# Side chains at the interface of a minibinder and cellulose synthase operon protein D

The target is cellulose synthase operon protein D from Enterobacteriaceae.

Target sequence: MNDAQLLKYFQSQQTQPGWFSLLHIMIESMVANAGEEESRQFLVQMGDTLAGRFPLPVARTVGELETQINGRLAIFNWGYIDIEASETAMLIRHMALPVPGEEAQQASWNNAFSAVLEGVYARWIRDQGGKPHVSLWRESSPSTTVVHFRYQISR

Starting binder sequence: MTEQERIKLEYKRLYKLLRRIYKEVKKKGKATEEERLQLIDLADLSLALASDMGNPSLADDDPIVKYVVEKYIKN

Folding the sequences together gives this model.
């Protein structure tokens, strides 16, 4: 087994093959029927709903919030994050995002699952007793497995 | 074999591959695009697996993982 095959083997251990494939088909069908922008908005809403079902314990610091989020991600097997914070913003770097084995599908998956994560992180941050308006978005993606989100602290 | 023992074995296998590719890149002085993406994917999976085991510092404090994160993930 060459290095590329071995890496794909390790990445495949993050998901359940039948369920992951079905989820992909459901998302592709959603986009085909409703278009990308409406589908994105719906996926963000689904992320919000998911986070509501898996609430975080109270976090008093950014480091505690990071630990709490990573605890949930470990249970979901969805990867790992760090948070870089300032007075006005938090940068959330999501790493080891589960990806489909077919490279052609990885970019569209990254976009769709990033929308889910936008909803997840916005809800978790709001539920920490934050301001009623949470401005959080996908800022960049250095690779198919790494996504940067920015939370802008509202005035 | 318990699930925790299985994850520990997977981490060891994954890290061997990360270390091998890292050594080749350091020996050559630069990474190809393929090696850069492999280093990113191996380092971020190492962090995820260590976190899954309940021991994130195993990868967080590792010098190879830190090198890849600083050089390729944060930039």
């Amino acid at each position: 087994m060459n290095d590329a095959q071995l890496l794909k083997y390790f990445q495949s251990q993050q998901t359940q093959p039948g369920w992951f494939s079905l989820l992909h088909i459901m998302i592709e069908s959603m986009v085909a029927n409703a278009g990308e922008e409406e589908s994105r908005q719906f996926l963000v809403q689904m992320g919000d709903t998911l986070a509501g079902r898996f609430p975080l314990p109270v976090a008093r610091t950014v480091g505690e919030l990071e630990t709490q989020i990573n605890g949930r991600l470990a249970i979901f097997n969805w990867g790992y994050i760090d948070i870089e914070a300032s007075e006005t913003a938090m940068l959330i770097r999501h790493m080891a995002l589960p990806v489909p084995g077919e490279e052609a599908q990885q970019a569209s998956w990254n976009n769709a699952f990033s929308a889910v994560l936008e909803g997840v992180y916005a809800r978790w941050i709001r539920d920490q007793g934050g301001k009623p308006h949470v401005s959080l978005w996908r800022e960049s993606s250095p690779s198919t497995t790494v996504v940067h989100f920015r939370y802008q602290i509202s005035r | 074999m318990t699930e925790q023992e299985r994850i520990k074995l997977e981490y060891k296998r994954l890290y061997k591959l990360l270390r091998r590719i890292y050594k080749e890149v350091k020996k050559k002085g630069k990474a190809t695009e393929e090696e850069r993406l492999q280093l990113i994917d191996l380092a971020d999976l190492s962090l995820a697996l260590a976190s899954d085991m309940g021991n994130p510092s195993l990868a967080d404090d590792d010098p190879i993982v830190k090198y890849v994160v600083e050089k390729y993930i944060k930039n």

Every structure and binding outcome described here comes from computation, not from experiment.

## Around the target's Phe10 and Tyr80

The first variant carries p.Arg13Glu in binder helix 1, where arginine rests against target Phe10. This edit probably makes no difference to binding, and the starting design remains the baseline. Glutamate touches the same ring, suggesting that the contact depends on the side chain's carbon stem more than its charge.

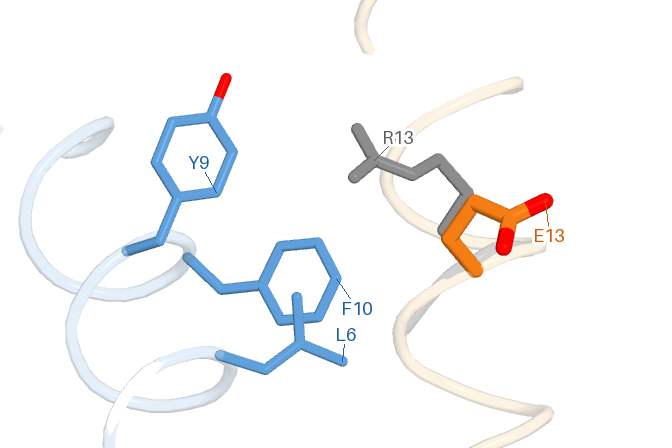
Binder p.Arg13Glu near target Leu6, Tyr9 and Phe10, with the old side chain gray, the new one orange and target residues blue. Only one of the repeated predictions is pictured each time, with dashes for its possible hydrogen bonds; only those that persist from model to model count as bonds in the text.

In helix 3, p.Asp60Trp replaces an aspartate that hydrogen-bonds to target Tyr80. With this edit, the binder is predicted to hold the target far less firmly. No reliable complex emerges, so the cause is uncertain, but a bulky indole may fit poorly at this polar site.

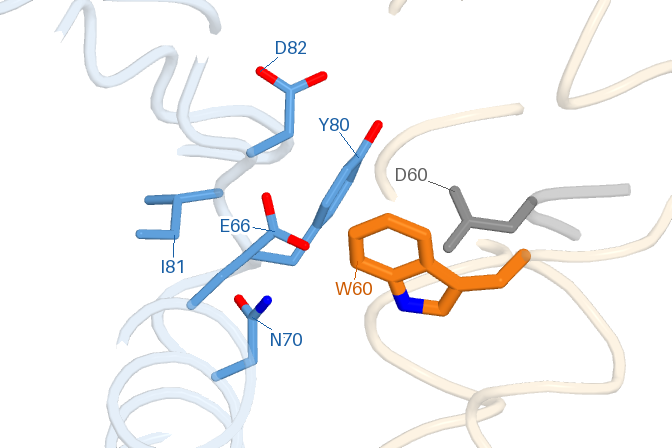
Binder p.Asp60Trp near target Glu66, Asn70 and Tyr80.

The next variant pairs p.Leu45Ile with p.Lys74Leu. Binder Leu45, in helix 2, lies against target Phe10, Gln11 and Gln14, while the loop lysine touches the like-charged target Arg93. The predicted effect on binding is strongly negative. The binder cannot be placed with confidence. Isoleucine's branch near the backbone may spoil the fit, though either edit could be responsible.

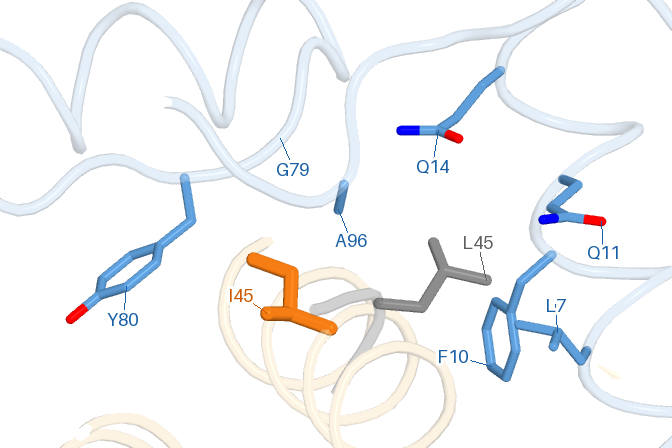
Binder p.Leu45Ile near target Phe10, Gln11 and Gln14.

The edits p.Glu10Lys and p.Asp52Arg replace acids that touch target Phe10 and Ala74, respectively. For this binder, the pair is expected to help binding, and both enter the baseline. The lysine keeps the ring contact and hydrogen-bonds to target Gln13, while the arginine reaches target Asn77 as well as Ala74. Longer reach or added positive charge may account for the gain, which cannot be assigned to one edit.

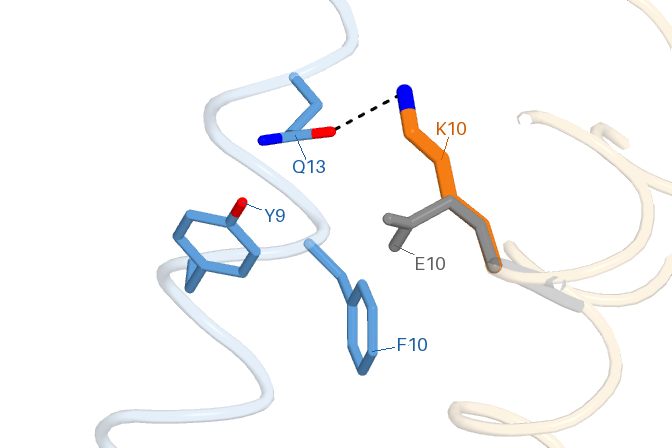
Binder p.Glu10Lys near target Tyr9, Phe10 and Gln13.

In helix 2, p.Ala48Glu and p.Ser51Phe enlarge small residues that sit against target Gly79 and Tyr80, respectively. Evaluated for its effect on binding, the pair receives a strongly unfavorable computed call. There is no dependable bound structure to inspect. An alanine facing a glycine suggests a close approach with little room for glutamate, but the phenylalanine could also crowd the surface.

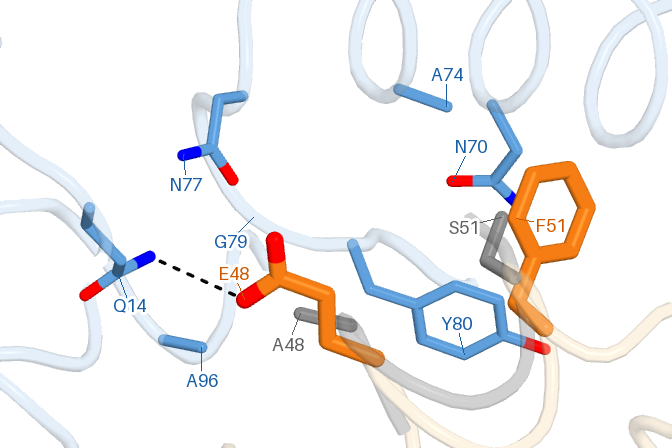
Binder p.Ala48Glu and p.Ser51Phe near target Ala74, Gly79 and Tyr80.

Next come p.Leu14Val, at a contact with target Phe10, and p.Asp60Lys, where aspartate touches and hydrogen-bonds to target Tyr80. Together they probably improve binding, and both join the baseline. Valine retains the ring contact and lysine forms a salt bridge with target Glu66, although binder Leu45 loses touch with target Gln11. Replacing an acid with a base near a target glutamate is a plausible benefit, but the valine may also contribute.

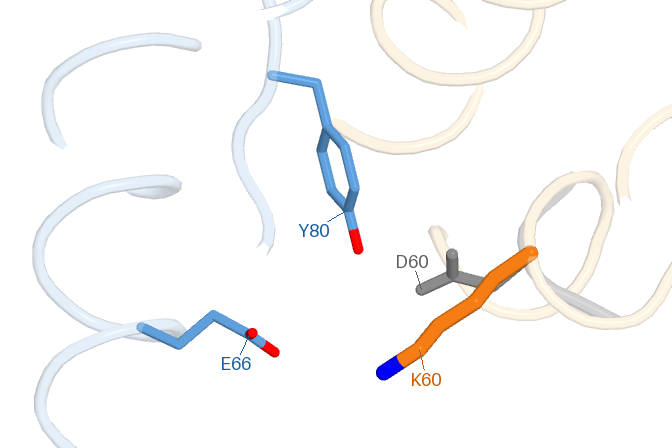
Binder p.Asp60Lys near target Glu66 and Tyr80.

Another variant combines p.Leu45His and p.Lys74Gly. The leucine now contacts target Phe10 and Gln14, and the lysine still lies beside target Arg93. With these edits, the modelled binder holds the target much less firmly. Histidine touches target Gln11 and Gln14 but leaves Phe10, the glycine backbone hydrogen-bonds to target Arg93, and binder Ile40 parts from target Ser143. Lost nonpolar packing may outweigh any relief of charge repulsion.

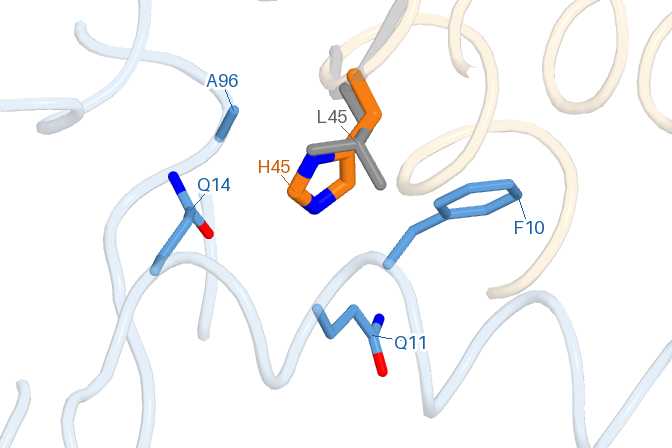
Binder p.Leu45His near target Phe10, Gln11 and Gln14.

The edit p.Arg13Glu returns on the current baseline, where arginine still meets target Phe10. Its predicted effect on binding is neutral, so arginine stays. Glutamate again preserves the contact, supporting the idea that charge matters little here.

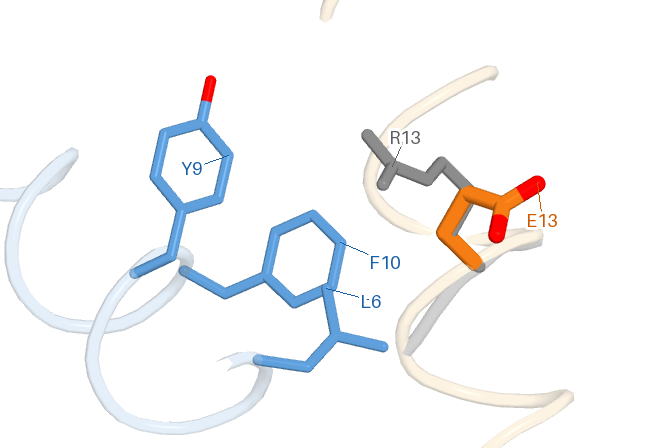
Binder p.Arg13Glu beside target Leu6, Tyr9 and Phe10.

## Helix 2 and the target's Thr145 loop

Here p.Arg13Glu, at the target Phe10 contact, accompanies p.Asp41Glu. Binder Asp41 touches target Leu7 and hydrogen-bonds to target Gln11 and Thr145. For this binder, the pair is predicted to be binding-neutral and is not kept. Binder Glu13 holds the ring contact, and Glu41 keeps all three neighbors, though it now touches the threonine without a hydrogen bond. The site apparently has room for an extra methylene.

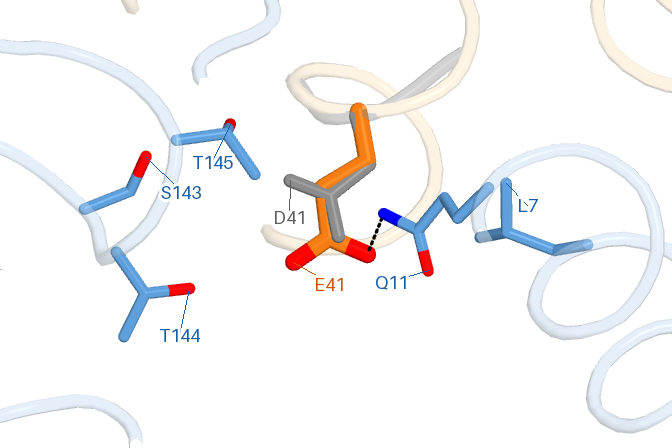
Binder p.Asp41Glu near target Leu7, Gln11 and Thr145.

One helical turn along, p.Asp44Gly removes a side chain that lies against target Met95 and Ala96 and hydrogen-bonds to the target's Ala96 backbone and Thr145. The computed call on binding is favorable, and the edit enters the baseline. Glycine only grazes target Met95 and Ala96. Binder Asp41 gains packing against target Thr145, while binder Leu45 loses target Phe10.

These contacts do not readily explain the gain. One possibility is that stripping water from a carboxylate beside nonpolar residues costs more than its hydrogen bonds repay.

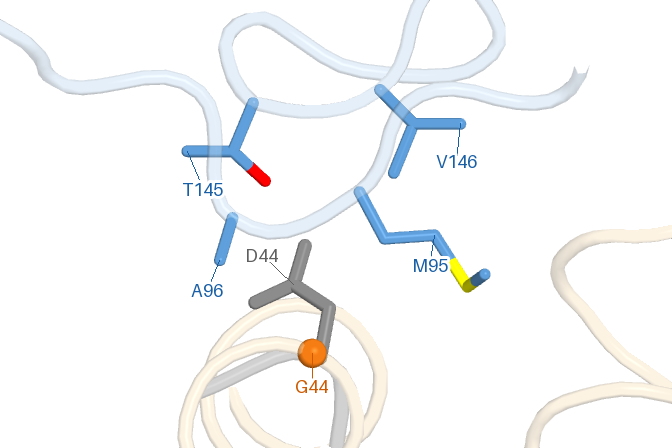
Binder p.Asp44Gly near target Met95, Ala96 and Thr145.

## The flanks of the interface

The edits p.Lys10Tyr and p.Lys60Gln replace one lysine that now rests on target Gln13 and another that pairs with target Glu66. They probably make no difference to binding, and the baseline stands. Tyrosine touches and hydrogen-bonds to target Tyr9 and Gln13, while glutamine hydrogen-bonds to target Tyr80. Either the salt bridge is dispensable or the new contacts make up for it.

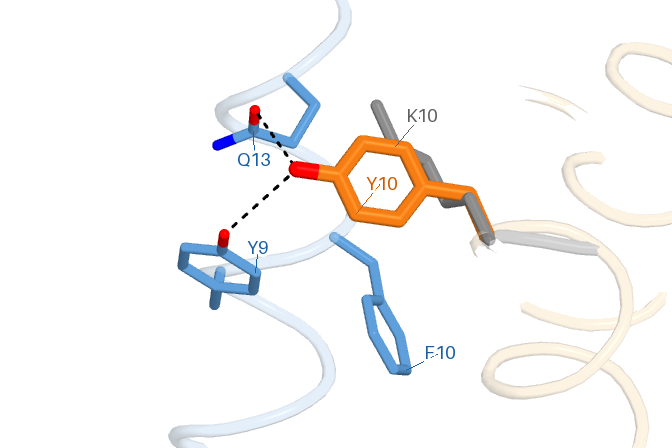
Binder p.Lys10Tyr near target Tyr9, Phe10 and Gln13.

Now consider p.Leu17Tyr with p.Ile73Tyr. The leucine, in helix 1, touches target Asp3 and Leu6. The isoleucine, in helix 4, covers target Met95 and Val146, and its backbone hydrogen-bonds to target His148. With both edits, the binder is expected to hold the target less firmly. All these contacts persist, so they leave the decline unexplained, although one or both rings may be too bulky.

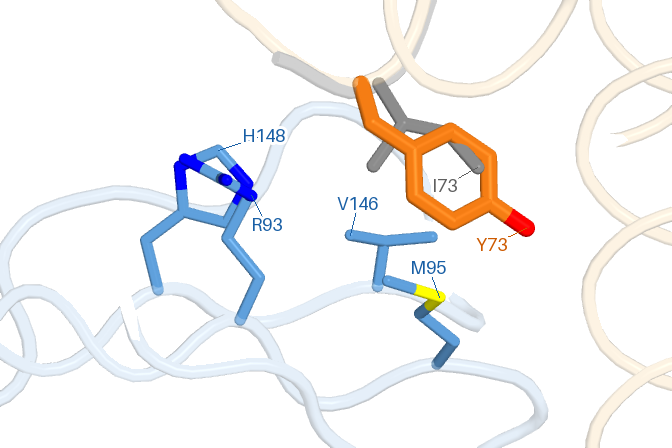
Binder p.Ile73Tyr near target Met95, Val146 and His148.

The pair p.Lys10Ser and p.Ser51Gln alters residues touching target Gln13 and Tyr80, respectively. The modelled effect on binding is neutral, and neither is retained. Binder Ser10 meets target Phe10, binder Gln51 adds target Asn70 to the tyrosine contact, and binder Leu45 loses target Gln14. Gains and losses may balance, and position 51 appears to accept a longer, flexible polar side chain.

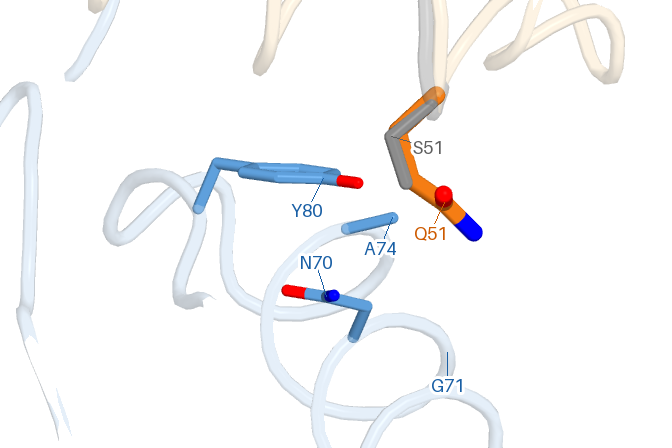
Binder p.Ser51Gln near target Asn70, Ala74 and Tyr80.

## Along the target's N-terminal helix

Both p.Gln38His and p.Asp41Arg change residues lying against target Leu7. The aspartate also touches target Thr145 and hydrogen-bonds to it and to target Gln11. For this binder, the pair is predicted to hinder binding severely. No trustworthy bound arrangement results. Arginine may be too long or unsuitably charged for this site, though the histidine could share the blame.

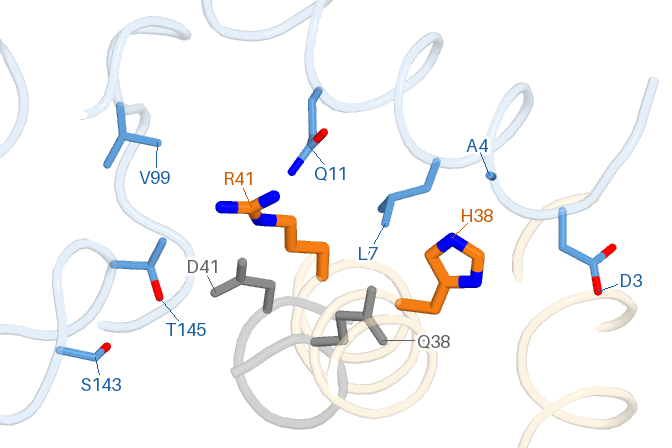
Binder p.Gln38His and p.Asp41Arg near target Leu7, Gln11 and Thr145.

The same aspartate, between target Leu7, Gln11 and Thr145, changes in p.Asp41Asn, alongside p.Lys10Val at the target Gln13 contact. The computed call on binding is neutral, leaving the baseline unchanged. Asparagine loses only the hydrogen bond to target Gln11. Valine merely brushes target Phe10, which binder Leu45 touches again. A negative charge therefore seems unnecessary at position 41.

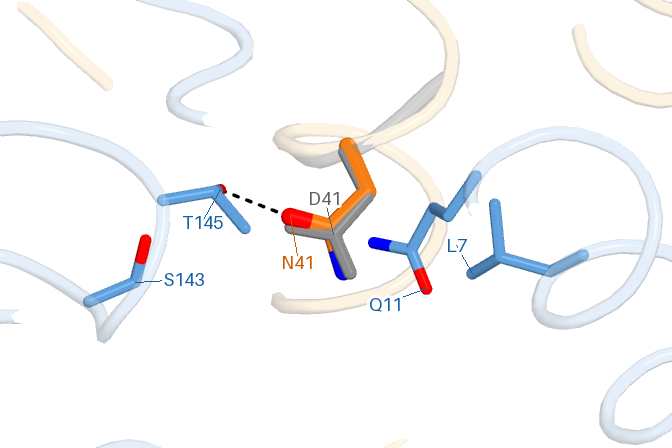
Binder p.Asp41Asn near target Leu7, Gln11 and Thr145.

The edits p.Leu17Arg and p.Leu45Thr replace two leucines, the first against target Asp3 and Leu6, the second against target Gln14. Together they probably impair binding. Arginine forms a salt bridge with target Asp3 but leaves Leu6, threonine makes only glancing contact with target Ala96, and binder Gln38 loses target Leu7. The new ion pair seems insufficient to replace the lost packing.

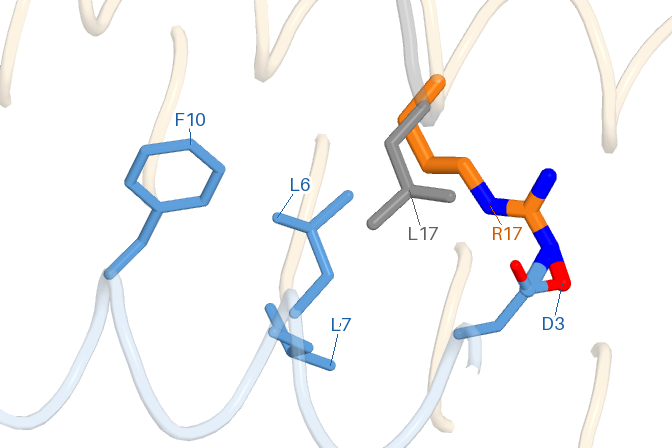
Binder p.Leu17Arg near target Asp3, Leu6 and Leu7.

In another variant, p.Leu17Val shortens the residue against target Asp3 and Leu6, and p.Glu34Arg reverses a charge that scarcely reaches target Ala4. With these edits, the binder is predicted to hold the target about as firmly, and neither is kept. Valine touches target Asp3 and Phe10, binder Leu42 also gains that ring, and arginine stays peripheral. Nonpolar packing appears to rearrange around the smaller side chain.

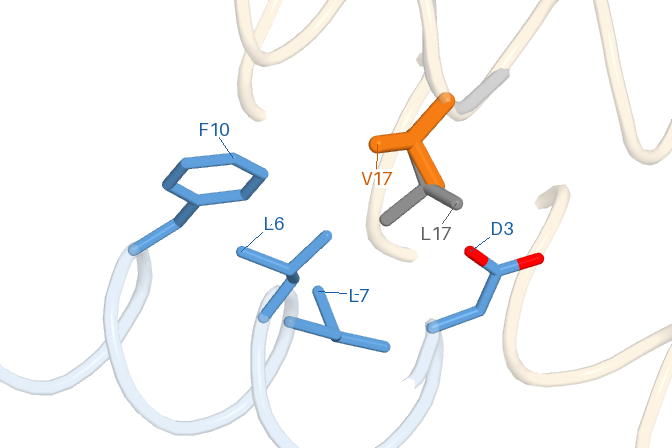
Binder p.Leu17Val near target Asp3, Leu6 and Phe10.

Within helix 1, p.Lys10Tyr changes the contact with target Gln13, and p.Ile21Tyr replaces a residue that just skims target Asp3. The expected effect on binding is neutral, so the baseline holds. Binder Tyr10 hydrogen-bonds to target Tyr9 and touches target Phe10 and Gln13, while binder Tyr21 settles against target Asp3. Binder Leu17 and Leu45 gain target Phe10, but the latter loses target Gln14, and binder Asp41 loses its packing against target Thr145. These shifts may cancel out.

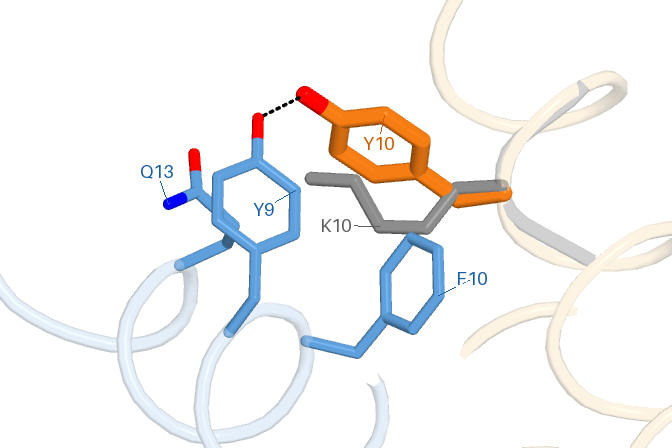
Binder p.Lys10Tyr beside target Tyr9, Phe10 and Gln13.

## Helix 4 and the target's strands

The edit p.Lys10Val, at the target Gln13 contact, is paired with p.Ile73Val, where isoleucine touches target Met95 and Val146 and bonds through its backbone to target His148. For this binder, the pair is modelled as binding-neutral and is not adopted. Binder Val10 hardly reaches target Phe10, and binder Val73 gives up only target Val146. The remaining methionine contact and backbone hydrogen bond may suffice.

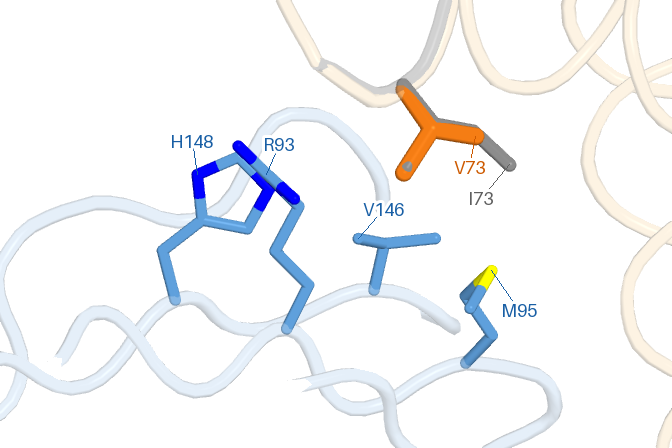
Binder p.Ile73Val near target Met95, Val146 and His148.

## The whole interface

The best design carries p.Glu10Lys, p.Leu14Val, p.Asp44Gly, p.Asp52Arg and p.Asp60Lys. Its predicted binding is far better than that of the starting design, and its interface is modelled with confidence.

Final binder sequence: MTEQERIKLKYKRVYKLLRRIYKEVKKKGKATEEERLQLIDLAGLSLALASRMGNPSLAKDDPIVKYVVEKYIKN

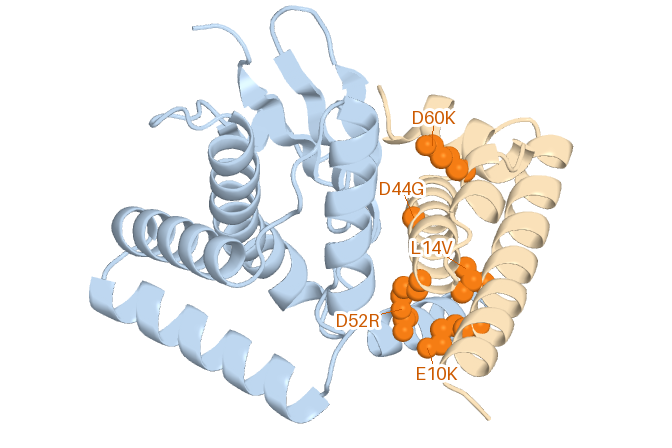
The whole final complex, with the target pale blue, the binder pale orange and side chains that differ from the start as orange spheres.

The predictions favor a binder that covers two largely nonpolar patches. Binder Arg13, Val14, Leu17, Gln38 and Leu42 line target Leu6, Leu7 and Phe10, with binder Arg20 pairing with target Asp3 nearby. Binder Leu47, Ser51 and Ile73 cover target Tyr80, Met95 and Val146. Aliphatic side chains suit binder positions 17 and 73, and leucine is the safest choice at 45, although every replacement there comes with a second edit.

Along helix 2, the predictions favor aspartate, glutamate or asparagine at 41, alanine at 48, and glycine over aspartate at 44, the only gain traced to a single edit. Arginine at 52 and lysine at 60 each belong to a favorable pair, and glutamine also appears acceptable at 60. Binder position 10 tolerates varied side chains, and 13 accepts either charge.

The predictions argue against tryptophan at binder position 60. With the caution that paired edits require, they also disfavor tyrosines at 17 and 73, arginine at 17 with threonine at 45, histidine at 38 with arginine at 41, glutamate at 48 with phenylalanine at 51, and replacing binder Leu45 and Lys74 together.